Interviewer: How does a binder grip helices whose hydrocarbon patches lie among lysines, arginines and glutamates? It has to cover the greasy parts without stranding the charges. That is the problem on V-type ATP synthase subunit D from Thermococcus.

The target sequence, possibly one domain, is: MKSTLLQKRLQVVRERKKMLLLEEARLVRLSRQKKIAAEVLSKVRKEKFQVLMEEARLIRTLKQSGYPAV

The starting minibinder is: DELLDDLANLDGTIPLDDGQEEKIRSFAERVISDNRLSEANRRRIRRLARRVVRKIRRAKKASDDPASFEFLSAFRRFMAAFIDGIFDILESRD

Computed backbone of the complex, before any changes:
């Protein structure tokens, strides 16, 4: 069923988001201590935004294909 | 089991040899085995696996430090694209 596959995909994207948020928090701390280049944090934030956009896309797709009877 | 493989790949562990590349190929074959797929879609999944392995090999060659933050970030992005590509194929099989 396509909606079940999309729900699984959303779950994978949400796990990816969680890991990137944790990594971002860690890198913010290291950046304040000047232990990493600012470019490193910027790349993780870019990845985070890409994942957030994908999450929003999947949620919108599920709402458009979701039925009360699902 | 797919989620556990995803977590292992995103754990930040660096493939120091060909072990991770074999996990990618094995994951692709499990997807093919566990789903009813056309010949064309089986070929697409295998091609996707070969492509991501090639990208990882190139990133390893470009980096003298496989624990470098740049390599880990690239590896994570390649694995995400691989997983997304698998889902794209599975969603298209209607």
């Amino acid at each position: 069923m396509k909606s079940t596959l999309l729900q699984k995909r959303l779950q994978v994207v949400r796990e990816r988001k969680k890991m990137l948020l944790l990594e971002e928090a860690r890198l913010v701390r290291l950046s304040r201590q000047k232990k990493i280049a600012a470019e490193v944090l910027s790349k993780v934030r870019k990845e985070k935004f890409q994942v957030l956009m994908e999450e929003a896309r999947l949620i919108r797709t599920l709402k458009q294909s979701g039925y009360p009877a699902v | 089991d797919e989620l556990l493989d995803d977590l292992a790949n995103l754990d930040g562990t660096i493939p120091l040899d060909d072990g991770q590349e074999e996990k990618i190929r094995s994951f692709a074959e499990r997807v093919i085995s566990d789903n009813r797929l056309s010949e064309a879609n089986r070929r697409r999944i295998r091609r996707l696996a070969r492509r991501v392995v090639r990208k990882i090999r190139r990133a390893k060659k470009a980096s003298d430090d496989p624990a470098s933050f740049e390599f880990l970030s690239a590896f994570r992005r390649f694995m995400a694209a691989f997983i997304d590509g698998i889902f794209d194929i599975l969603e298209s099989r209607d």

Designer: All structures and outcomes here are computed, not measured. The binder uses its fourth helix. At one end, Phe69 rests on target Leu27, Val40 and Val44. Toward the other, Phe87, Leu90 and Glu91 gather around target Leu5, while Asp84 and Asp88 pair with target arginines. We compare each design with the template, the best so far.

Interviewer: Take asparagine in place of both Phe69 and Ser73, glycine in place of Ala80, and tyrosine in place of Asp88. Ser73 hydrogen-bonds to target Glu47, Ala80 meets target Arg16, and Asp88 pairs with target Arg9. Can I order this without losing binding?

Designer: No, predicted binding drops sharply, and no reliable pose emerges. Lost hydrophobic contact and a helix loosened by glycine could both contribute.

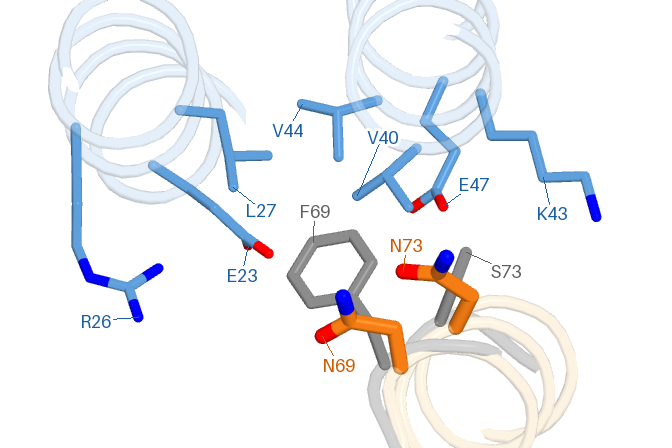
Asparagines replace binder Phe69 and Ser73 on the template's pose near target Leu27, Val40 and Glu47, with old side chains gray, new ones orange and target residues blue. Only one of the repeated predictions is pictured each time, with dashes for its possible hydrogen bonds; the text goes by what most predictions agree on, which may be fewer bonds.

Interviewer: Assume proline in place of Glu39, which has no stable target contact. Is binding predicted to drop?

Designer: No, it's predicted to stay level, and the template stands. Proline makes no contact either. Binder Asp1 gains a salt bridge to target Lys8, while binder Arg77 loses its packing against target Glu47.

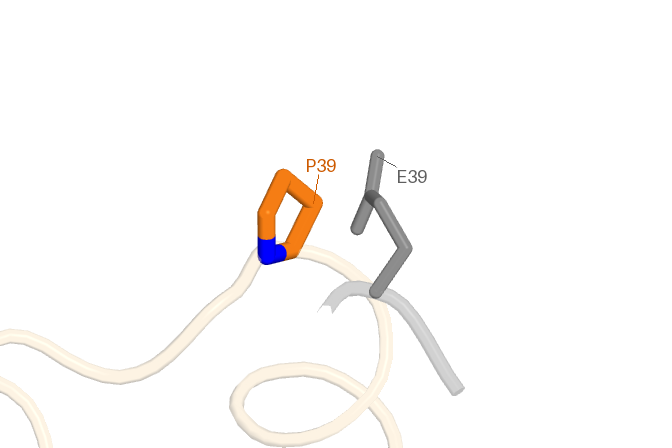
Proline replaces binder Glu39, with no target residue nearby.

Interviewer: Consider asparagine in place of Leu3, valine for Ala59, lysine for Ser73 and isoleucine for Phe87. Leu3 grazes target Val12, Ala59 has no partner, and Phe87 covers target Leu5, Lys8, Arg9 and Val12. Does that improve or worsen binding?

Designer: It greatly worsens predicted binding, leaving no credible pose. Isoleucine may not span the ring's patch, though any of the changes could be responsible.

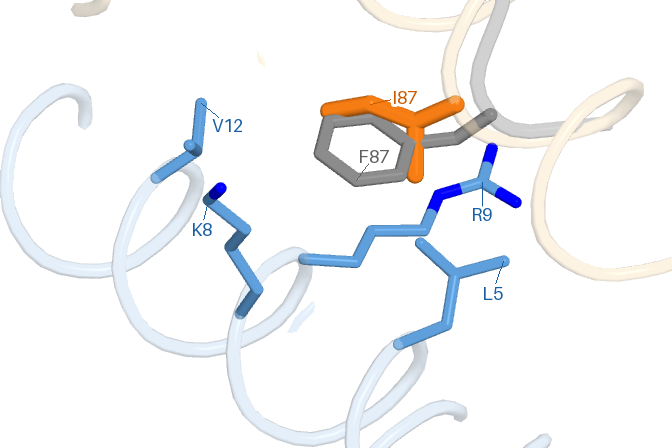
Isoleucine replaces binder Phe87 on the template's pose, beside target Leu5, Lys8, Arg9 and Val12.

Interviewer: What about valine in place of Phe69, on its hydrophobic patch, and leucine in place of Glu91, which touches target Leu5 and Leu6 and pairs with target Arg9? Is the complex more or less stable?

Designer: More stable in the prediction, so this becomes the template. Val69 meets target Ile36, and Leu91 lies against both target leucines, plausibly suiting them better than a charge does. The gain comes despite lost polar links to target Arg9, Lys43 and Glu47, and neither change can claim it alone.

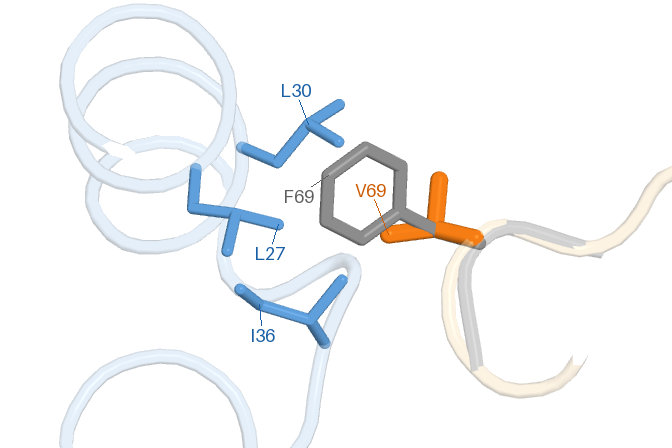
Valine replaces binder Phe69 near target Leu27, Leu30 and Ile36, with the old binder overlaid on the new pose.

Interviewer: Can I safely order alanine in place of Ser26, off the interface, and arginine in place of Ser73, which now brushes target Val44?

Designer: No, binding is expected to drop. Arg73 reaches target Lys43 and Val44 and pairs with target Glu47, but binder Val69 and Glu70 lose their packing. The long side chain may displace that end of the helix.

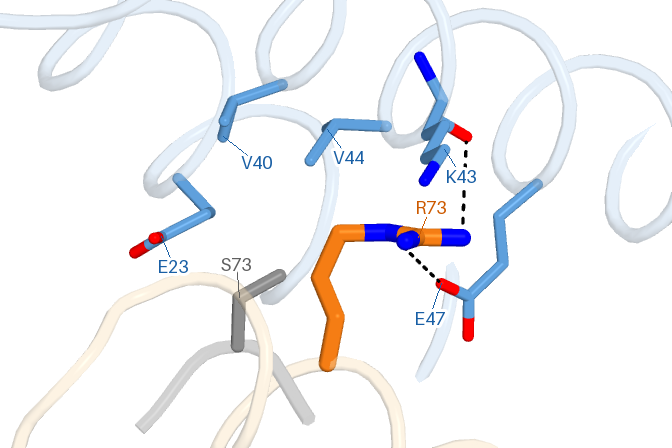
Arginine replaces binder Ser73 near target Lys43, Val44 and Glu47.

Interviewer: Assume glutamate in place of Asp1, proline for Asp11, glutamate for Arg77 and threonine for Asp84. The first two skim target Lys8 and Met19, Arg77 lies against target Glu47 near Lys43, and Asp84 pairs with target Arg16. Does predicted binding fall?

Designer: Yes, steeply, with no dependable pose. Proline may disrupt the first helix, and threonine cannot replace the salt bridge.

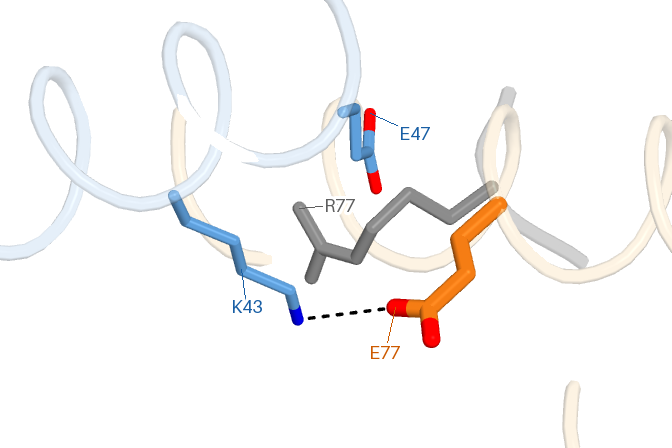
Glutamate replaces binder Arg77 near target Lys43 and Glu47.

Interviewer: Take histidine in place of Leu10, phenylalanine for Val69, glutamine for Arg77 and isoleucine for Ala80. Leu10 has no partner, and the others meet target Ile36, Glu47 and Arg16, respectively. Better or worse?

Designer: Far worse by prediction, and the binder's placement is uncertain. Added bulk at binder positions 69 and 80 might keep the helix from seating.

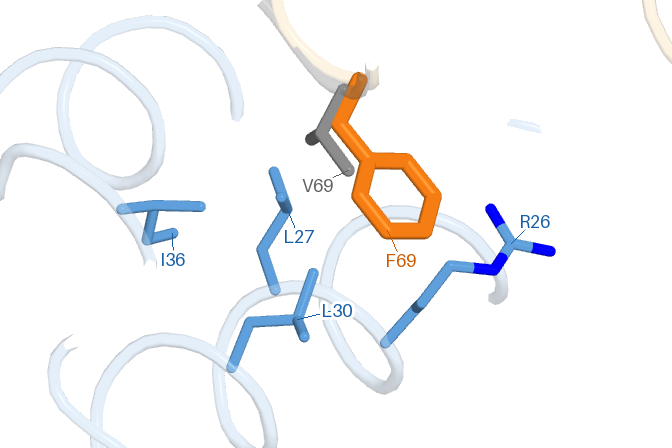
Phenylalanine replaces binder Val69 on the template's pose, near target Leu27, Leu30 and Ile36.

Interviewer: With threonine in place of Asp17, a loop residue without lasting target contact, would the complex be more or less stable?

Designer: More stable, as modelled, and Thr17 joins the template. It doesn't engage the target either, so the contacts don't explain the gain.

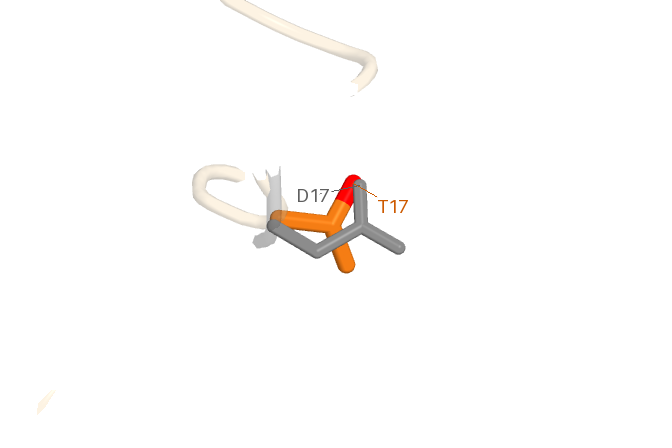
Threonine replaces binder Asp17, with no target residue nearby.

Interviewer: Can I order alanine in place of Asp11, which now has no regular partner, without losing binding?

Designer: No, predicted binding drops. Ala11 meets target Met19 and binder Asp84 gains a salt bridge to target Arg9, but binder Val69 leaves target Ile36. Perhaps the binder tilts, trading one contact for others.

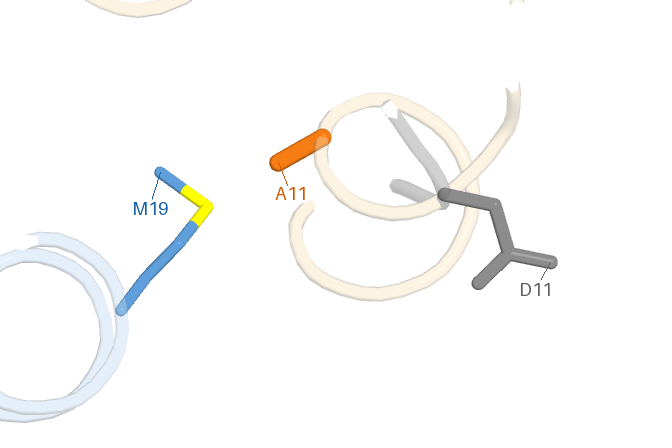
Alanine replaces binder Asp11 near target Met19, with the old binder overlaid on the new pose.

Interviewer: Assume serine in place of Arg36, in a loop off the interface, and phenylalanine in place of Val69, which touches target Ile36. Is binding predicted to drop?

Designer: Yes, by a lot. Yet the ring contacts target Leu27, Leu30, Ile36 and Val40, and polar links to target Lys43 and Glu47 return, while binder Glu70 leaves target Val40. More contacts needn't mean a better design. I suspect valine allows better seating, but Ser36 could also be costly.

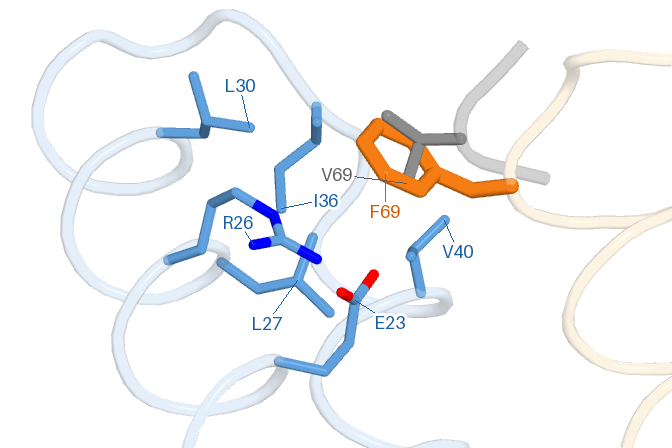
Phenylalanine replaces binder Val69 among target Leu27, Leu30, Ile36 and Val40.

Interviewer: Does serine in place of Asp65, another loop residue without a target partner, improve or worsen binding?

Designer: It worsens predicted binding. Serine makes no contact either, and the interface offers no explanation.

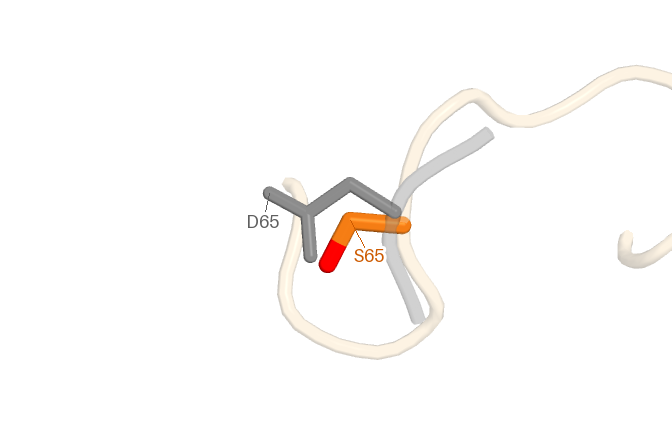
Serine replaces binder Asp65, with no target residue nearby.

Interviewer: Consider tryptophan in place of both Asp1 and Arg93, serine for Glu70 and glutamate for Asp84. Asp1 pairs with target Lys8, Arg93 grazes target Leu5, and Glu70 meets target Val40. Asp84 has a salt bridge to target Arg16 and a backbone hydrogen bond with target Arg9. More or less stable?

Designer: Much less stable in the prediction, with no trustworthy pose. Even glutamate's extra carbon could misalign a salt bridge, but its effect isn't isolated.

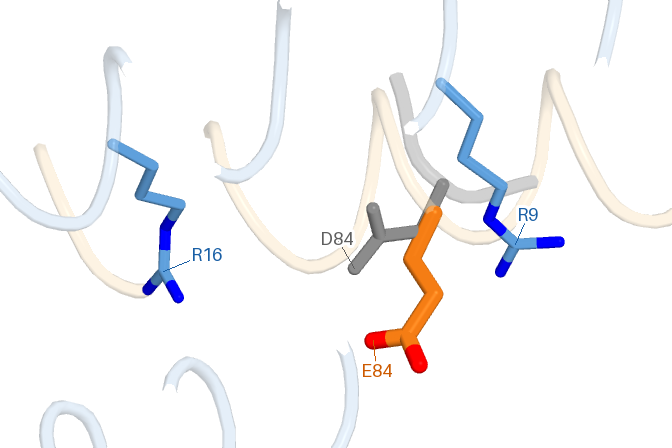
Glutamate replaces binder Asp84 near target Arg9 and Arg16.

Interviewer: Is it safe to order glutamine in place of Asn41, on the third helix and off the interface?

Designer: No, binding is expected to weaken. Gln41 stays off the target, yet binder Val69 loses target Ile36, suggesting an indirect shift.

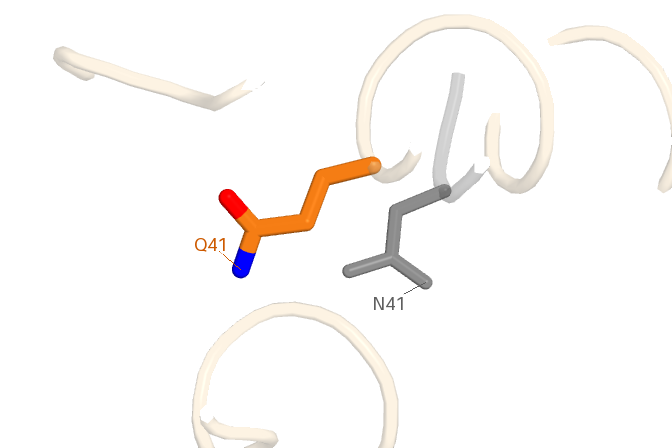
Glutamine replaces binder Asn41, with no target residue nearby.

Interviewer: Assume tryptophan in place of both Asp84, the partner of target Arg16, and Phe87, which covers target Lys8, Arg9 and Val12. Does predicted binding fall?

Designer: Yes, heavily, and no convincing pose remains. Two large rings probably crowd this stretch, and a charge pair is removed too.

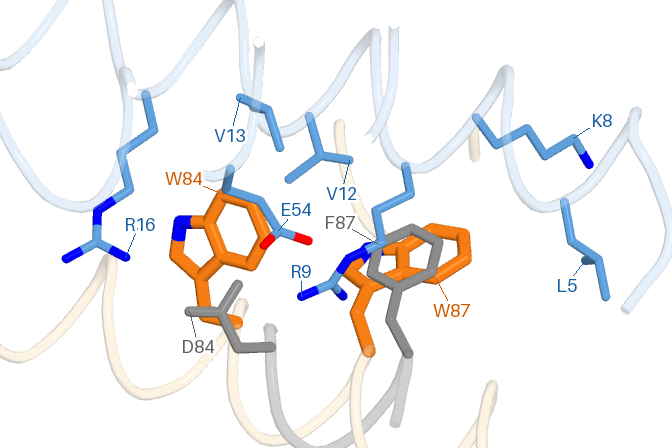
Tryptophans replace binder Asp84 and Phe87 near target Lys8, Arg9, Val12 and Arg16.

Interviewer: Does alanine in place of Lys61, which makes no lasting target contact, help or hurt?

Designer: Neither; the prediction looks neutral, so the template keeps lysine. Alanine also has no partner, which may be why it matters little.

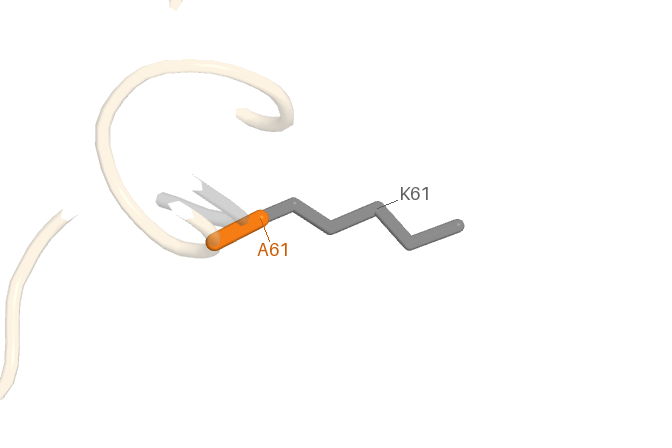
Alanine replaces binder Lys61, with no target residue nearby.

Interviewer: Take proline in place of Phe87, valine for both Asp88 and Leu91, and histidine for Arg93. Phe87 and Asp88 engage target Arg9, Leu91 touches target Lys2, Leu5 and Leu6, and Arg93 skims that same Leu5. More or less stable?

Designer: Far less stable, as computed, without a reliable pose. Proline likely distorts the binding helix, and the valines remove a charge and shorten a hydrophobic side chain.

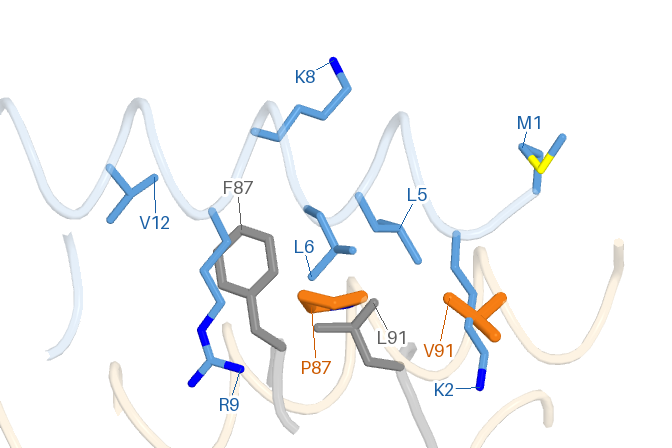
Proline and valine replace binder Phe87 and Leu91 on the template's pose, near target Leu5, Leu6 and Arg9.

Interviewer: Can I order proline in place of Glu39, serine for Asp65, and valine for both Leu72 and Ile83 without losing binding? Only Ile83 reaches the target, brushing its Val12 and Arg16.

Designer: Yes, binding is predicted to improve, and all four enter the template. Val83 keeps those light contacts, and binder Arg77 now leans on target Lys43. Separately, on earlier templates, Pro39 is neutral and Ser65 unfavorable. The valines may adjust how the helix sits, or the changes may work only together.

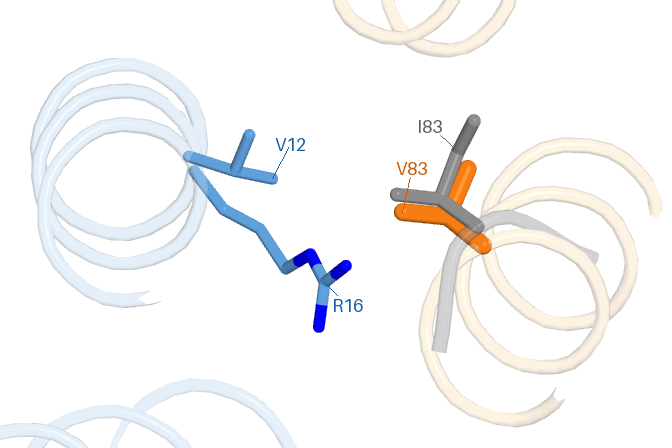
Valine replaces binder Ile83 near target Val12 and Arg16.

Interviewer: Assume arginine in place of Asp1, lysine for both Glu70 and Arg93, and tyrosine for Phe87. Asp1 now has no partner, Glu70 meets target Val40, Phe87 holds its usual patch, and Arg93 has a backbone hydrogen bond with target Lys2. Is binding predicted to drop?

Designer: Yes, sharply. Lys70 keeps its contact and Tyr87 adds target Leu5, but the backbone hydrogen bonds with target Lys2 and Arg9 disappear. Extra positive charge may suit this basic surface poorly, and tyrosine's hydroxyl may be costly to bury.

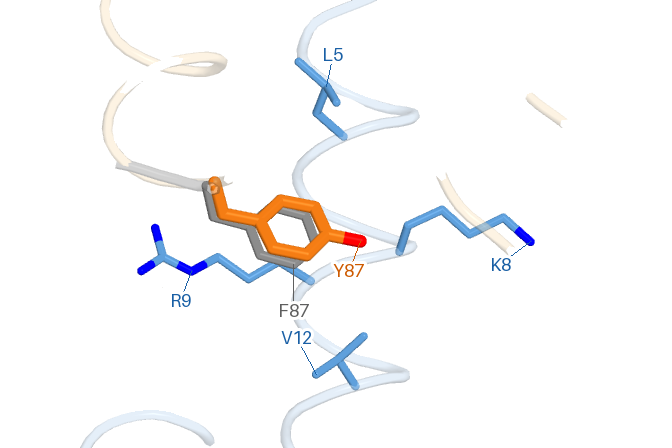
Tyrosine replaces binder Phe87 near target Leu5, Lys8, Arg9 and Val12.

Interviewer: Consider tryptophan in place of both Val69 and Arg93, isoleucine for Leu90 and glutamate for Asp94. The first three contact target Ile36, Lys2 and Leu5, respectively, and Asp94 has no partner. Better or worse?

Designer: Much worse in the prediction, with no settled pose. That fits a penalty for bulk at binder position 69, without proving one.

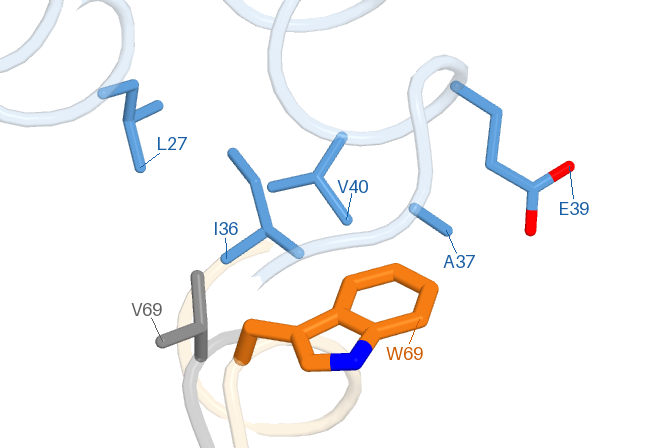
Tryptophan replaces binder Val69 on the template's pose, near target Leu27, Ile36 and Val40.

Interviewer: Which design is best overall?

Designer: The one carrying Thr17, Pro39, Ser65, Val69, Val72, Val83 and Leu91. Its predicted binding is far better than the start's, and its interface is modelled with confidence.

Its sequence is: DELLDDLANLDGTIPLTDGQEEKIRSFAERVISDNRLSPANRRRIRRLARRVVRKIRRAKKASDSPASVEFVSAFRRFMAAFVDGIFDILLSRD

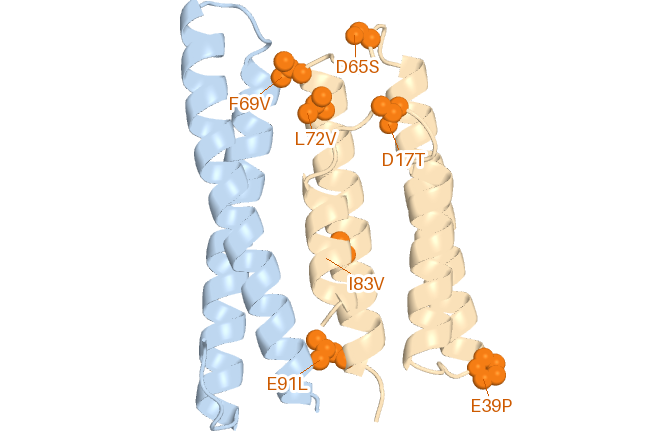
The whole final complex shows the target in pale blue, the binder in pale orange and side chains that differ from the start as orange spheres.

Interviewer: So what does this target want from a binder?

Designer: The predictions favor an unbroken helix with hydrophobic contacts at both ends and charge pairs between. At one end, binder Phe87 covers target Lys8, Arg9 and Val12, while binder Leu90 and Leu91 cover the patch formed by target Leu5 and Leu6. At the other, compact Val69 meets target Ile36, beside binder Glu70 on target Val40. In between, binder Asp84 and Asp88 pair with target Arg16 and Arg9, binder Arg76 and Arg77 pair with target Glu23 and Glu47, and small Ala80 fits against target Arg16.

They disfavor designs with rings at binder position 69, long basic side chains at 73, or replacements for Asp84 and Phe87, although that evidence comes from combined changes. Positions off the interface can move predicted binding either way, and an added contact is no guarantee of a gain.